# Mutating a nanobody against a Chryseobacterium MmcQ/YjbR protein

The starting design is a nanobody (VHH) modelled against an MmcQ/YjbR family DNA-binding protein from Chryseobacterium sp. Every structure and outcome here is a computed prediction, with no binding measurements behind it.

Target sequence: MYEFIQKCCLAGKGVEEDYKREWDAVRYLIGGKMFALVGNYKDGRAILSLKHSPEYGIEIKERYPDIIPGYYLNKTHWSSIFIDGNVPESVVKEMISQSYDLVLKSLSKTVQREIMGV

Starting nanobody: QVQLVESGGRLVQTGGSLRLSCAASGDTDSIGTNGWFRQAPGKEREFVAAIFVGNGNTYYADSVAGRFTISRDNAKNTVALQMNSLKPEDTAIYYCAAKRPLRYRSSYDYWGQGTQVTVSS

Residues are numbered sequentially along each chain, not by an antibody scheme. Target residues are labelled as such; all others are the nanobody's.

CDR3 makes most of the contacts. L102 lies across target D24, V38, G39 and N40, while R103 rests on target Y19. R105 and S106 meet the helix carrying target Y2, K99 hydrogen-bonds to target N40, and Y108 reaches target D43 and G44. In CDR2, F52 meets target N40, N55 target E22, and Y59 target K42. Framework F47 touches target D43.

Each candidate is made from, and compared with, the baseline: the best design so far.

## 1. F52N

In CDR2, F52 rests its ring against target N40. With asparagine there, the candidate ranks lower and cannot be placed reliably on the target. In this setting, a small polar group may be unable to replace the ring's surface.

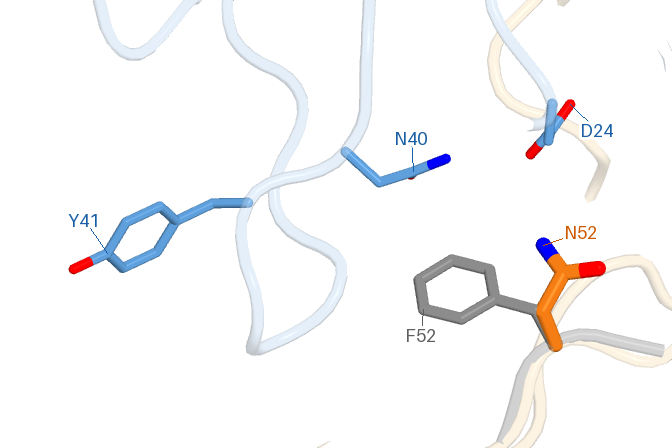
F52N laid onto the earlier pose near target D24, N40 and Y41, with the old side chain gray, the new one orange and target residues blue. These views use one predicted model apiece and draw its polar contacts as dashes; the description keeps to bonds found in a majority of the models.

## 2. S106T

S106 in CDR3 hydrogen-bonds through its backbone to target Y2. Threonine ranks lower, and the pose becomes uncertain. Branching so close to the main chain might disturb the geometry of that bond.

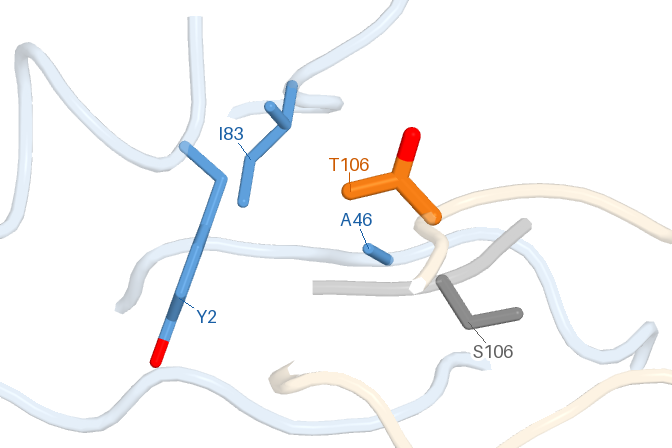
S106T with target Y2, A46 and I83.

## 3. R105V + S107V

R105 lies against target Y2 and hydrogen-bonds to target Q6, while its CDR3 neighbour S107 only grazes target Y2. The pair of valines ranks lower, with no dependable pose. Valine lacks arginine's reach and polar tip, but either mutation could be responsible.

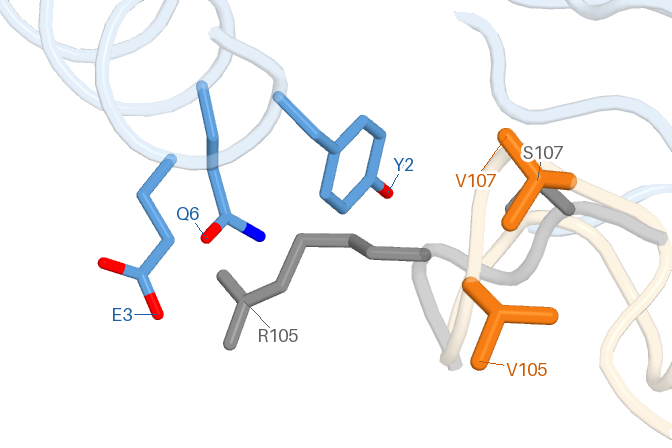
R105V + S107V with target Y2, E3 and Q6.

## 4. L102I

L102, central to CDR3, touches target D24, V38, G39 and N40 and makes a backbone hydrogen bond to target D24. Isoleucine ranks higher, so L102I enters the baseline.

I102 keeps that bond, adds a backbone bond to target Y2, and sits against target D24, A25, G39 and A46. Since the two side chains are equal in size and both hydrophobic, the gain probably comes from shape.

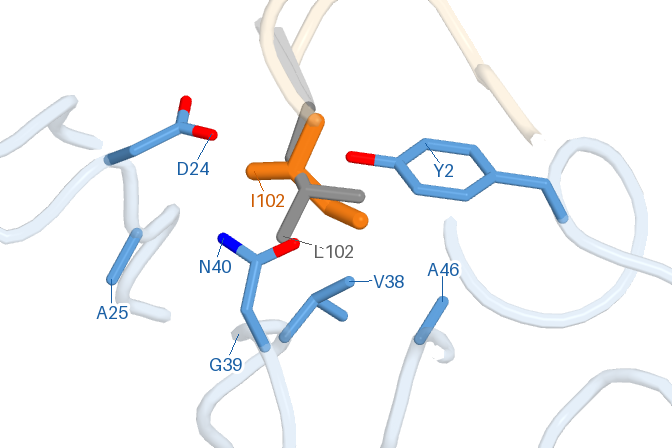
L102I among target Y2, D24, A25, V38, G39, N40 and A46.

## 5. R103S

R103 in CDR3 leans on the ring of target Y19. This candidate ranks lower. Serine still touches that ring, and Y59 gains contact with target Y72, but so short a side chain likely covers the tyrosine poorly.

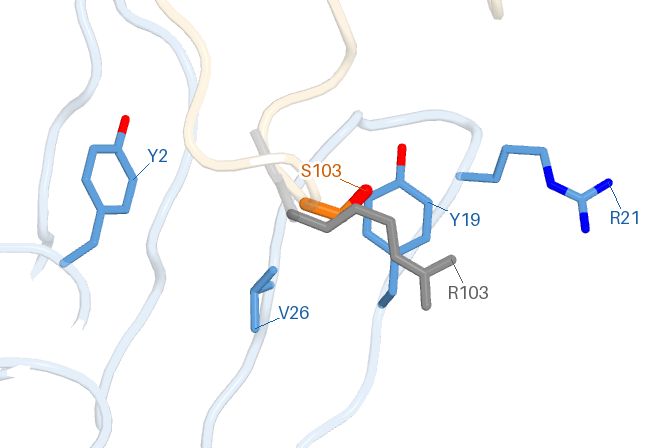
R103S with target Y2, Y19, R21 and V26.

## 6. F52Q

The baseline still has F52 against target N40. Glutamine ranks lower and leaves the placement in doubt. As with asparagine, an amide seems a poor substitute while the ring is covering target N40.

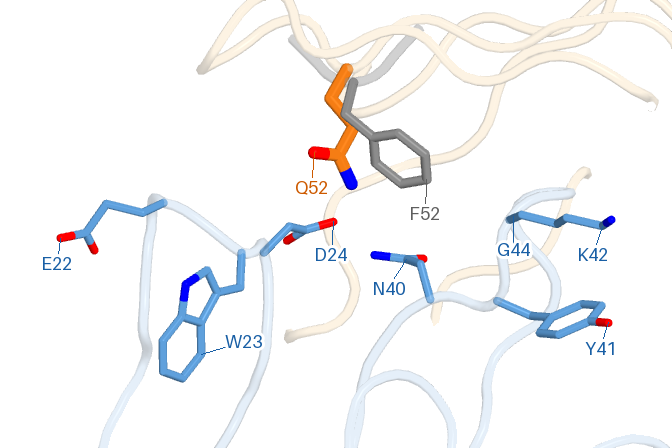
F52Q with target E22, W23, D24 and N40 among the residues drawn.

## 7. K99N

K99, early in CDR3, hydrogen-bonds to target N40 and lies against target G44. The mutant ranks far lower, and no trustworthy pose emerges. Asparagine can form hydrogen bonds, but it is uncharged and probably too short to make this one.

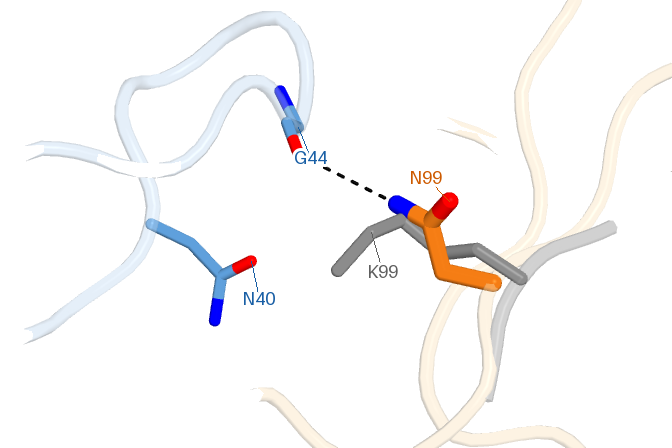
K99N with target N40 and G44.

## 8. I102H

I102 nestles against target D24, A25, G39 and A46, with backbone bonds to target Y2 and D24. Histidine ranks far lower, without a reliable pose. A flat, polar ring plausibly fits badly where both aliphatic side chains were accommodated.

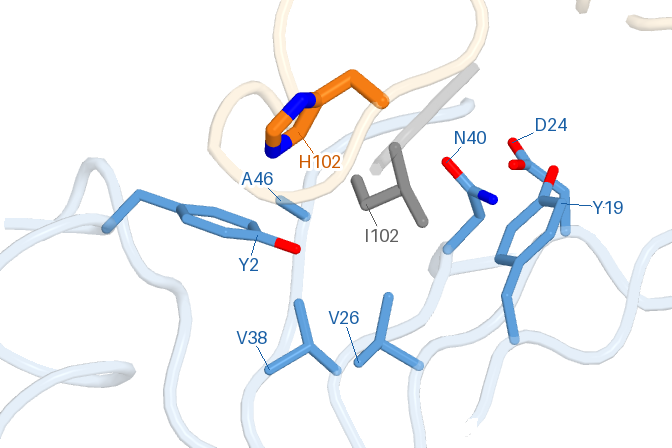
I102H laid onto the earlier pose, with target Y2, D24, V38 and A46 among the residues drawn.

## 9. N55Y

N55 in CDR2 touches target E22 and hydrogen-bonds to its backbone. With tyrosine, the design ranks far lower and its position on the target is unresolved. The ring may be too bulky for this close approach to the helix.

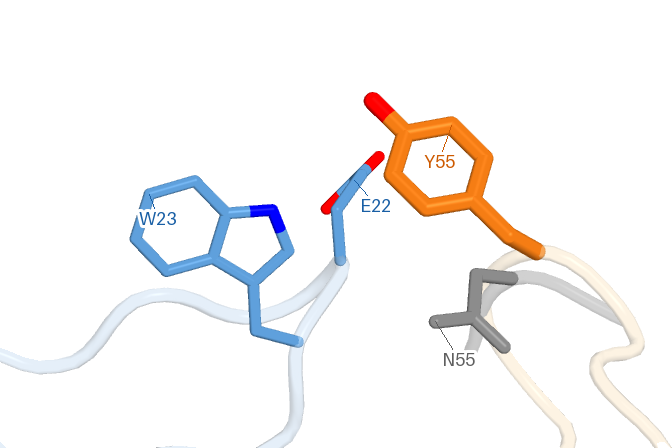
N55Y with target E22 and W23.

## 10. T33W

T33 in CDR1 makes only glancing contact with target D24. Tryptophan ranks higher, and the baseline now carries L102I + T33W.

W33 hydrogen-bonds to target D24 and covers target N40, suggesting that the indole fills unused space while offering a donor to the carboxylate. F52 shifts its contact from target N40 to D24, F47 gains target K42, and I102 settles against target Y2. Y108 loses its bond to the backbone of target D43.

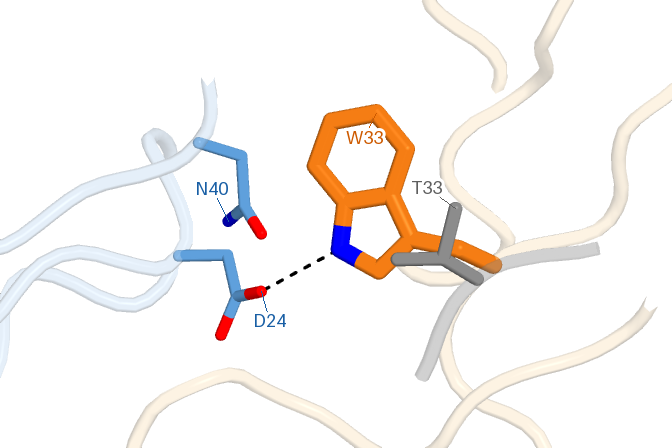
T33W with target D24 and N40.

## 11. P101Y + R103F

In CDR3, P101 just brushes target Y19 and D24. R103 now both contacts and hydrogen-bonds to target Y19, with the like charge of target R21 nearby. Together the mutations rank far lower.

Y101 presses on target D24 and F103 stays on target Y19. Some contacts form elsewhere, but F47 leaves target K42, I102 leaves target N40, and R105 loses a salt bridge to target E3. Removing proline may alter the loop's shape, though this pair cannot separate the two effects.

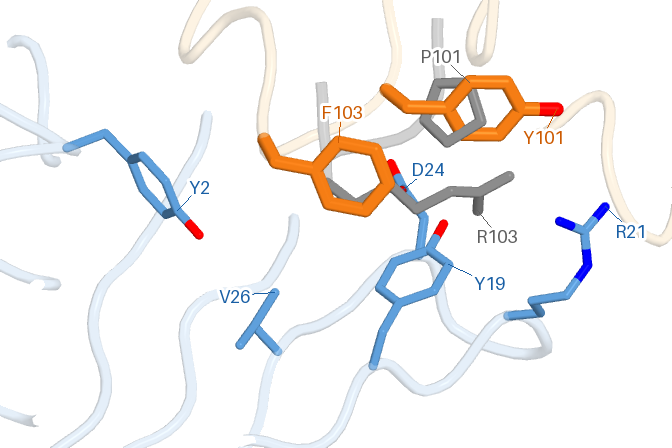
P101Y + R103F with target Y2, Y19, R21, D24 and V26.

## 12. F52N + R103I

F52 now rests on target D24, and R103 still contacts and bonds to target Y19, close to target R21. The combination ranks higher, and both mutations join the baseline.

N52 hydrogen-bonds to the backbone of target E22, while I103 keeps the target Y19 contact without a positive charge. N55 gains contact with target E22 and Y59 with target Y72, although I102 loses target A25 and N40.

F52N alone ranked lower earlier. Perhaps W33, by taking over target N40, has freed position 52 for a polar role, or perhaps R103I supplies the gain. A mutation's value can depend on its surroundings.

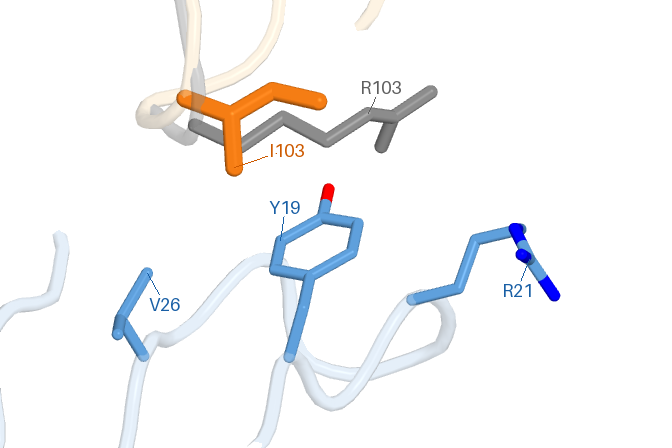
R103I with target Y19, R21 and V26.

## 13. P101I

P101 remains in faint contact with target Y19 and D24. Replacing it ranks far lower. I101 reaches target D24, but F47 parts from target K42, Y59 from target Y72, and R105 from target Y2. Such scattered losses from a single mutation suggest that proline holds CDR3 in a useful shape.

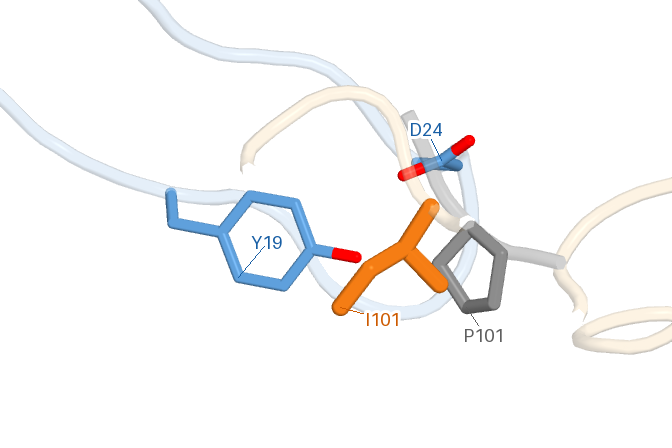
P101I with target Y19 and D24.

## 14. N55D + S107G

N55 touches target E22 and bonds to its backbone, whereas S107 has no persistent target contact. This candidate ranks higher and becomes the baseline.

D55 stays against target E22 without the hydrogen bond, G107 makes no lasting contact, and I102 regains target A25. The contacts do not readily explain the gain, especially with an acid now beside a glutamate. Glycine might ease the CDR3 conformation, but neither mutation is tested alone.

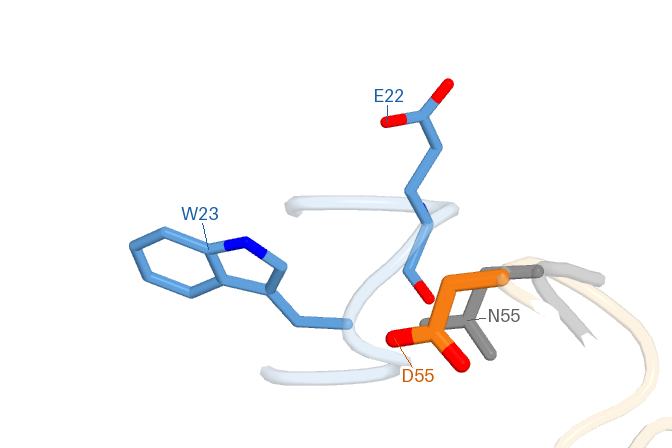
N55D with target E22 and W23.

## 15. D55L + R105G

D55 sits against target E22, and R105 meets target Y2 and bonds to target Q6. The double mutant ranks far lower.

L55 keeps its contact, but G105 no longer holds the target. N52 also loses its bond to target E22, and I102 leaves target Y2 and A25. Removing arginine's side chain is a plausible cause, although leucine may contribute.

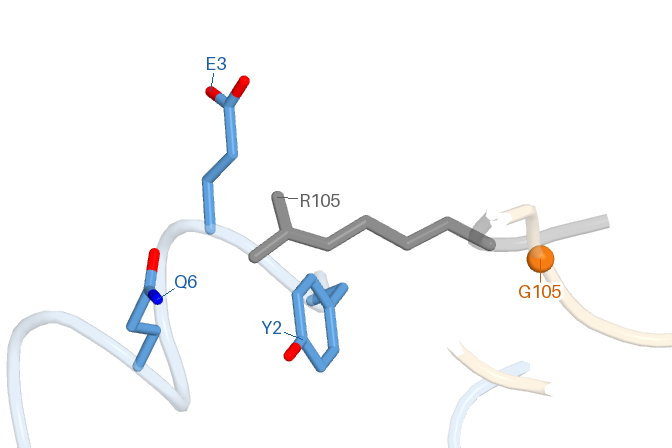
R105G with target Y2, E3 and Q6.

## 16. P101H + R105Y

P101 lightly touches target Y19 and D24, while R105 spans target Y2 and Q6. The result ranks far lower.

H101 meets target D24, and Y105 lies against target Y2 and V26 with hydrogen bonds to target E17 and Y28. However, W33 loses its hold on target D24 and F47 leaves target K42. New contacts apparently cannot compensate for disturbing established ones, and the outcome resembles the other proline replacements.

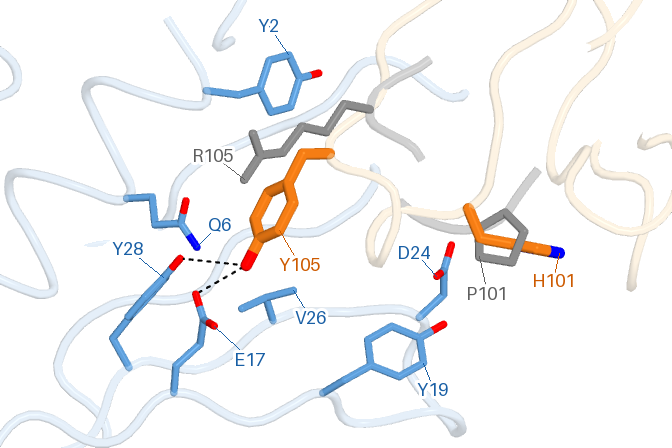
P101H + R105Y with target Y2, E17, D24, V26 and Y28 among the residues drawn.

## 17. K99R

K99 still bonds to target N40 and touches target G44. Arginine ranks far lower.

R99 keeps the target N40 bond and adds one to the backbone of target G44, but the nanobody shifts. W33 moves from target D24 and N40 to target D43 and G44, and framework E44 bonds to target N86. The larger head group likely forces this move, so preserving charge is not enough.

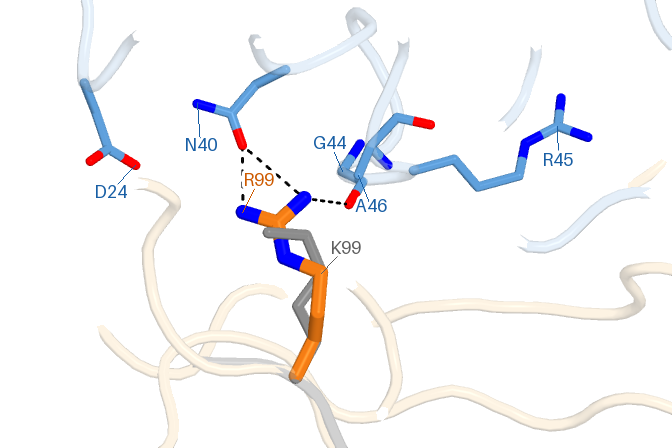
K99R with the old nanobody laid onto the new pose, beside target D24, N40, G44, R45 and A46.

## 18. R105W

R105 combines contact with target Y2 and a hydrogen bond to target Q6. With tryptophan, the candidate ranks lower. W105 covers target Y2 and V38 but makes no bond to target Q6, while K99 leaves target G44 and I102 leaves target Y2. The indole may crowd I102 as well as giving up the polar link.

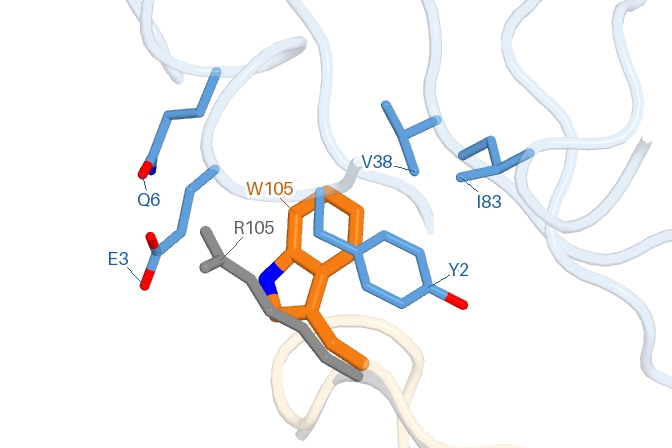
R105W with target Y2, E3, Q6, V38 and I83.

## 19. R105Y

The same arginine, against target Y2 and bonded to target Q6, now becomes tyrosine with P101 intact. It ranks lower. Y105 touches target Y2 without the target Q6 bond, and I102 trades target Y2 for G39. An aromatic ring again seems to do only part of arginine's job. The drop is smaller than in candidate 16, pointing to an added cost from P101H there.

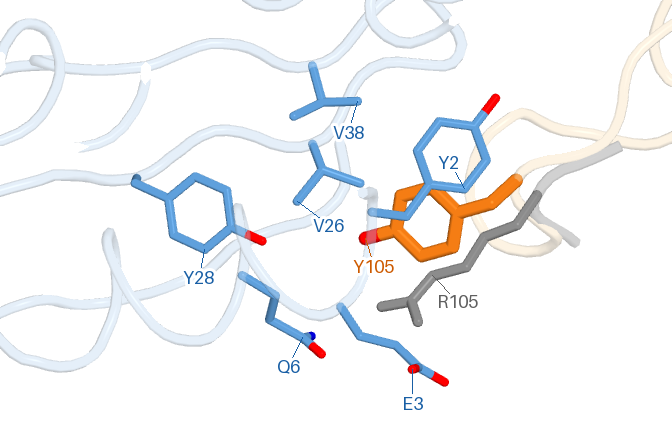
R105Y with target Y2, E3, Q6, V26, Y28 and V38.

## The final design

Candidate 14 is the best overall, carrying T33W + F52N + N55D + L102I + R103I + S107G. It ranks far higher than the starting design, and its interface is predicted with confidence.

Final nanobody: QVQLVESGGRLVQTGGSLRLSCAASGDTDSIGWNGWFRQAPGKEREFVAAINVGDGNTYYADSVAGRFTISRDNAKNTVALQMNSLKPEDTAIYYCAAKRPIIYRSGYDYWGQGTQVTVSS

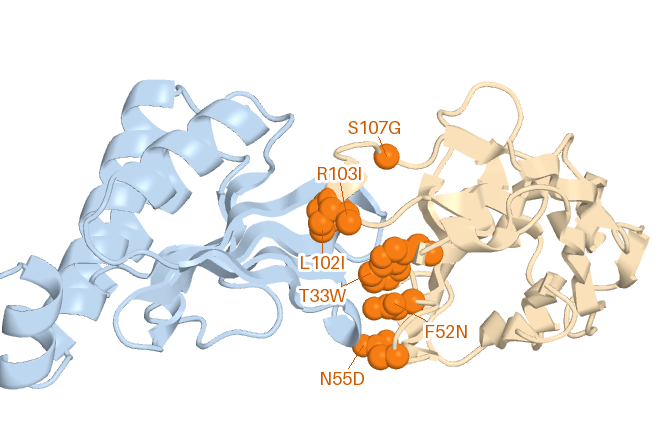
The final complex, with the target pale blue, the nanobody pale orange and side chains that differ from the start as orange spheres.

## What this target wants from a binder

The predictions favor an interface centred on target D24 and N40. Position 102 suits a branched aliphatic side chain, with isoleucine fitting against target Y2, D24, A25 and A46. Position 33 suits tryptophan, which covers target N40 and bonds to target D24. Lysine at 99 appears to have the right reach and size for target N40.

Around that centre, they favor arginine at 105 for target Y2 and Q6, serine at 106, and proline at 101, probably for loop shape. Isoleucine at 103 covers target Y19, and small polar residues at 52 and 55 meet target E22. These last choices, like G107, are supported only in combination, and N52 only with W33 present.

Unchanged residues complete the modelled interface. F47, Y59, the Y60 backbone and a D62 salt bridge engage target K42, with F47 also on target D43, Y59 on target Y72 and Y108 on target G44.

The predictions disfavor replacing K99, P101 or R105, placing histidine at 102 or tyrosine at 55, and shrinking 103 to serine. Above all, they disfavor new contacts that displace W33 or I102 from their places on the target.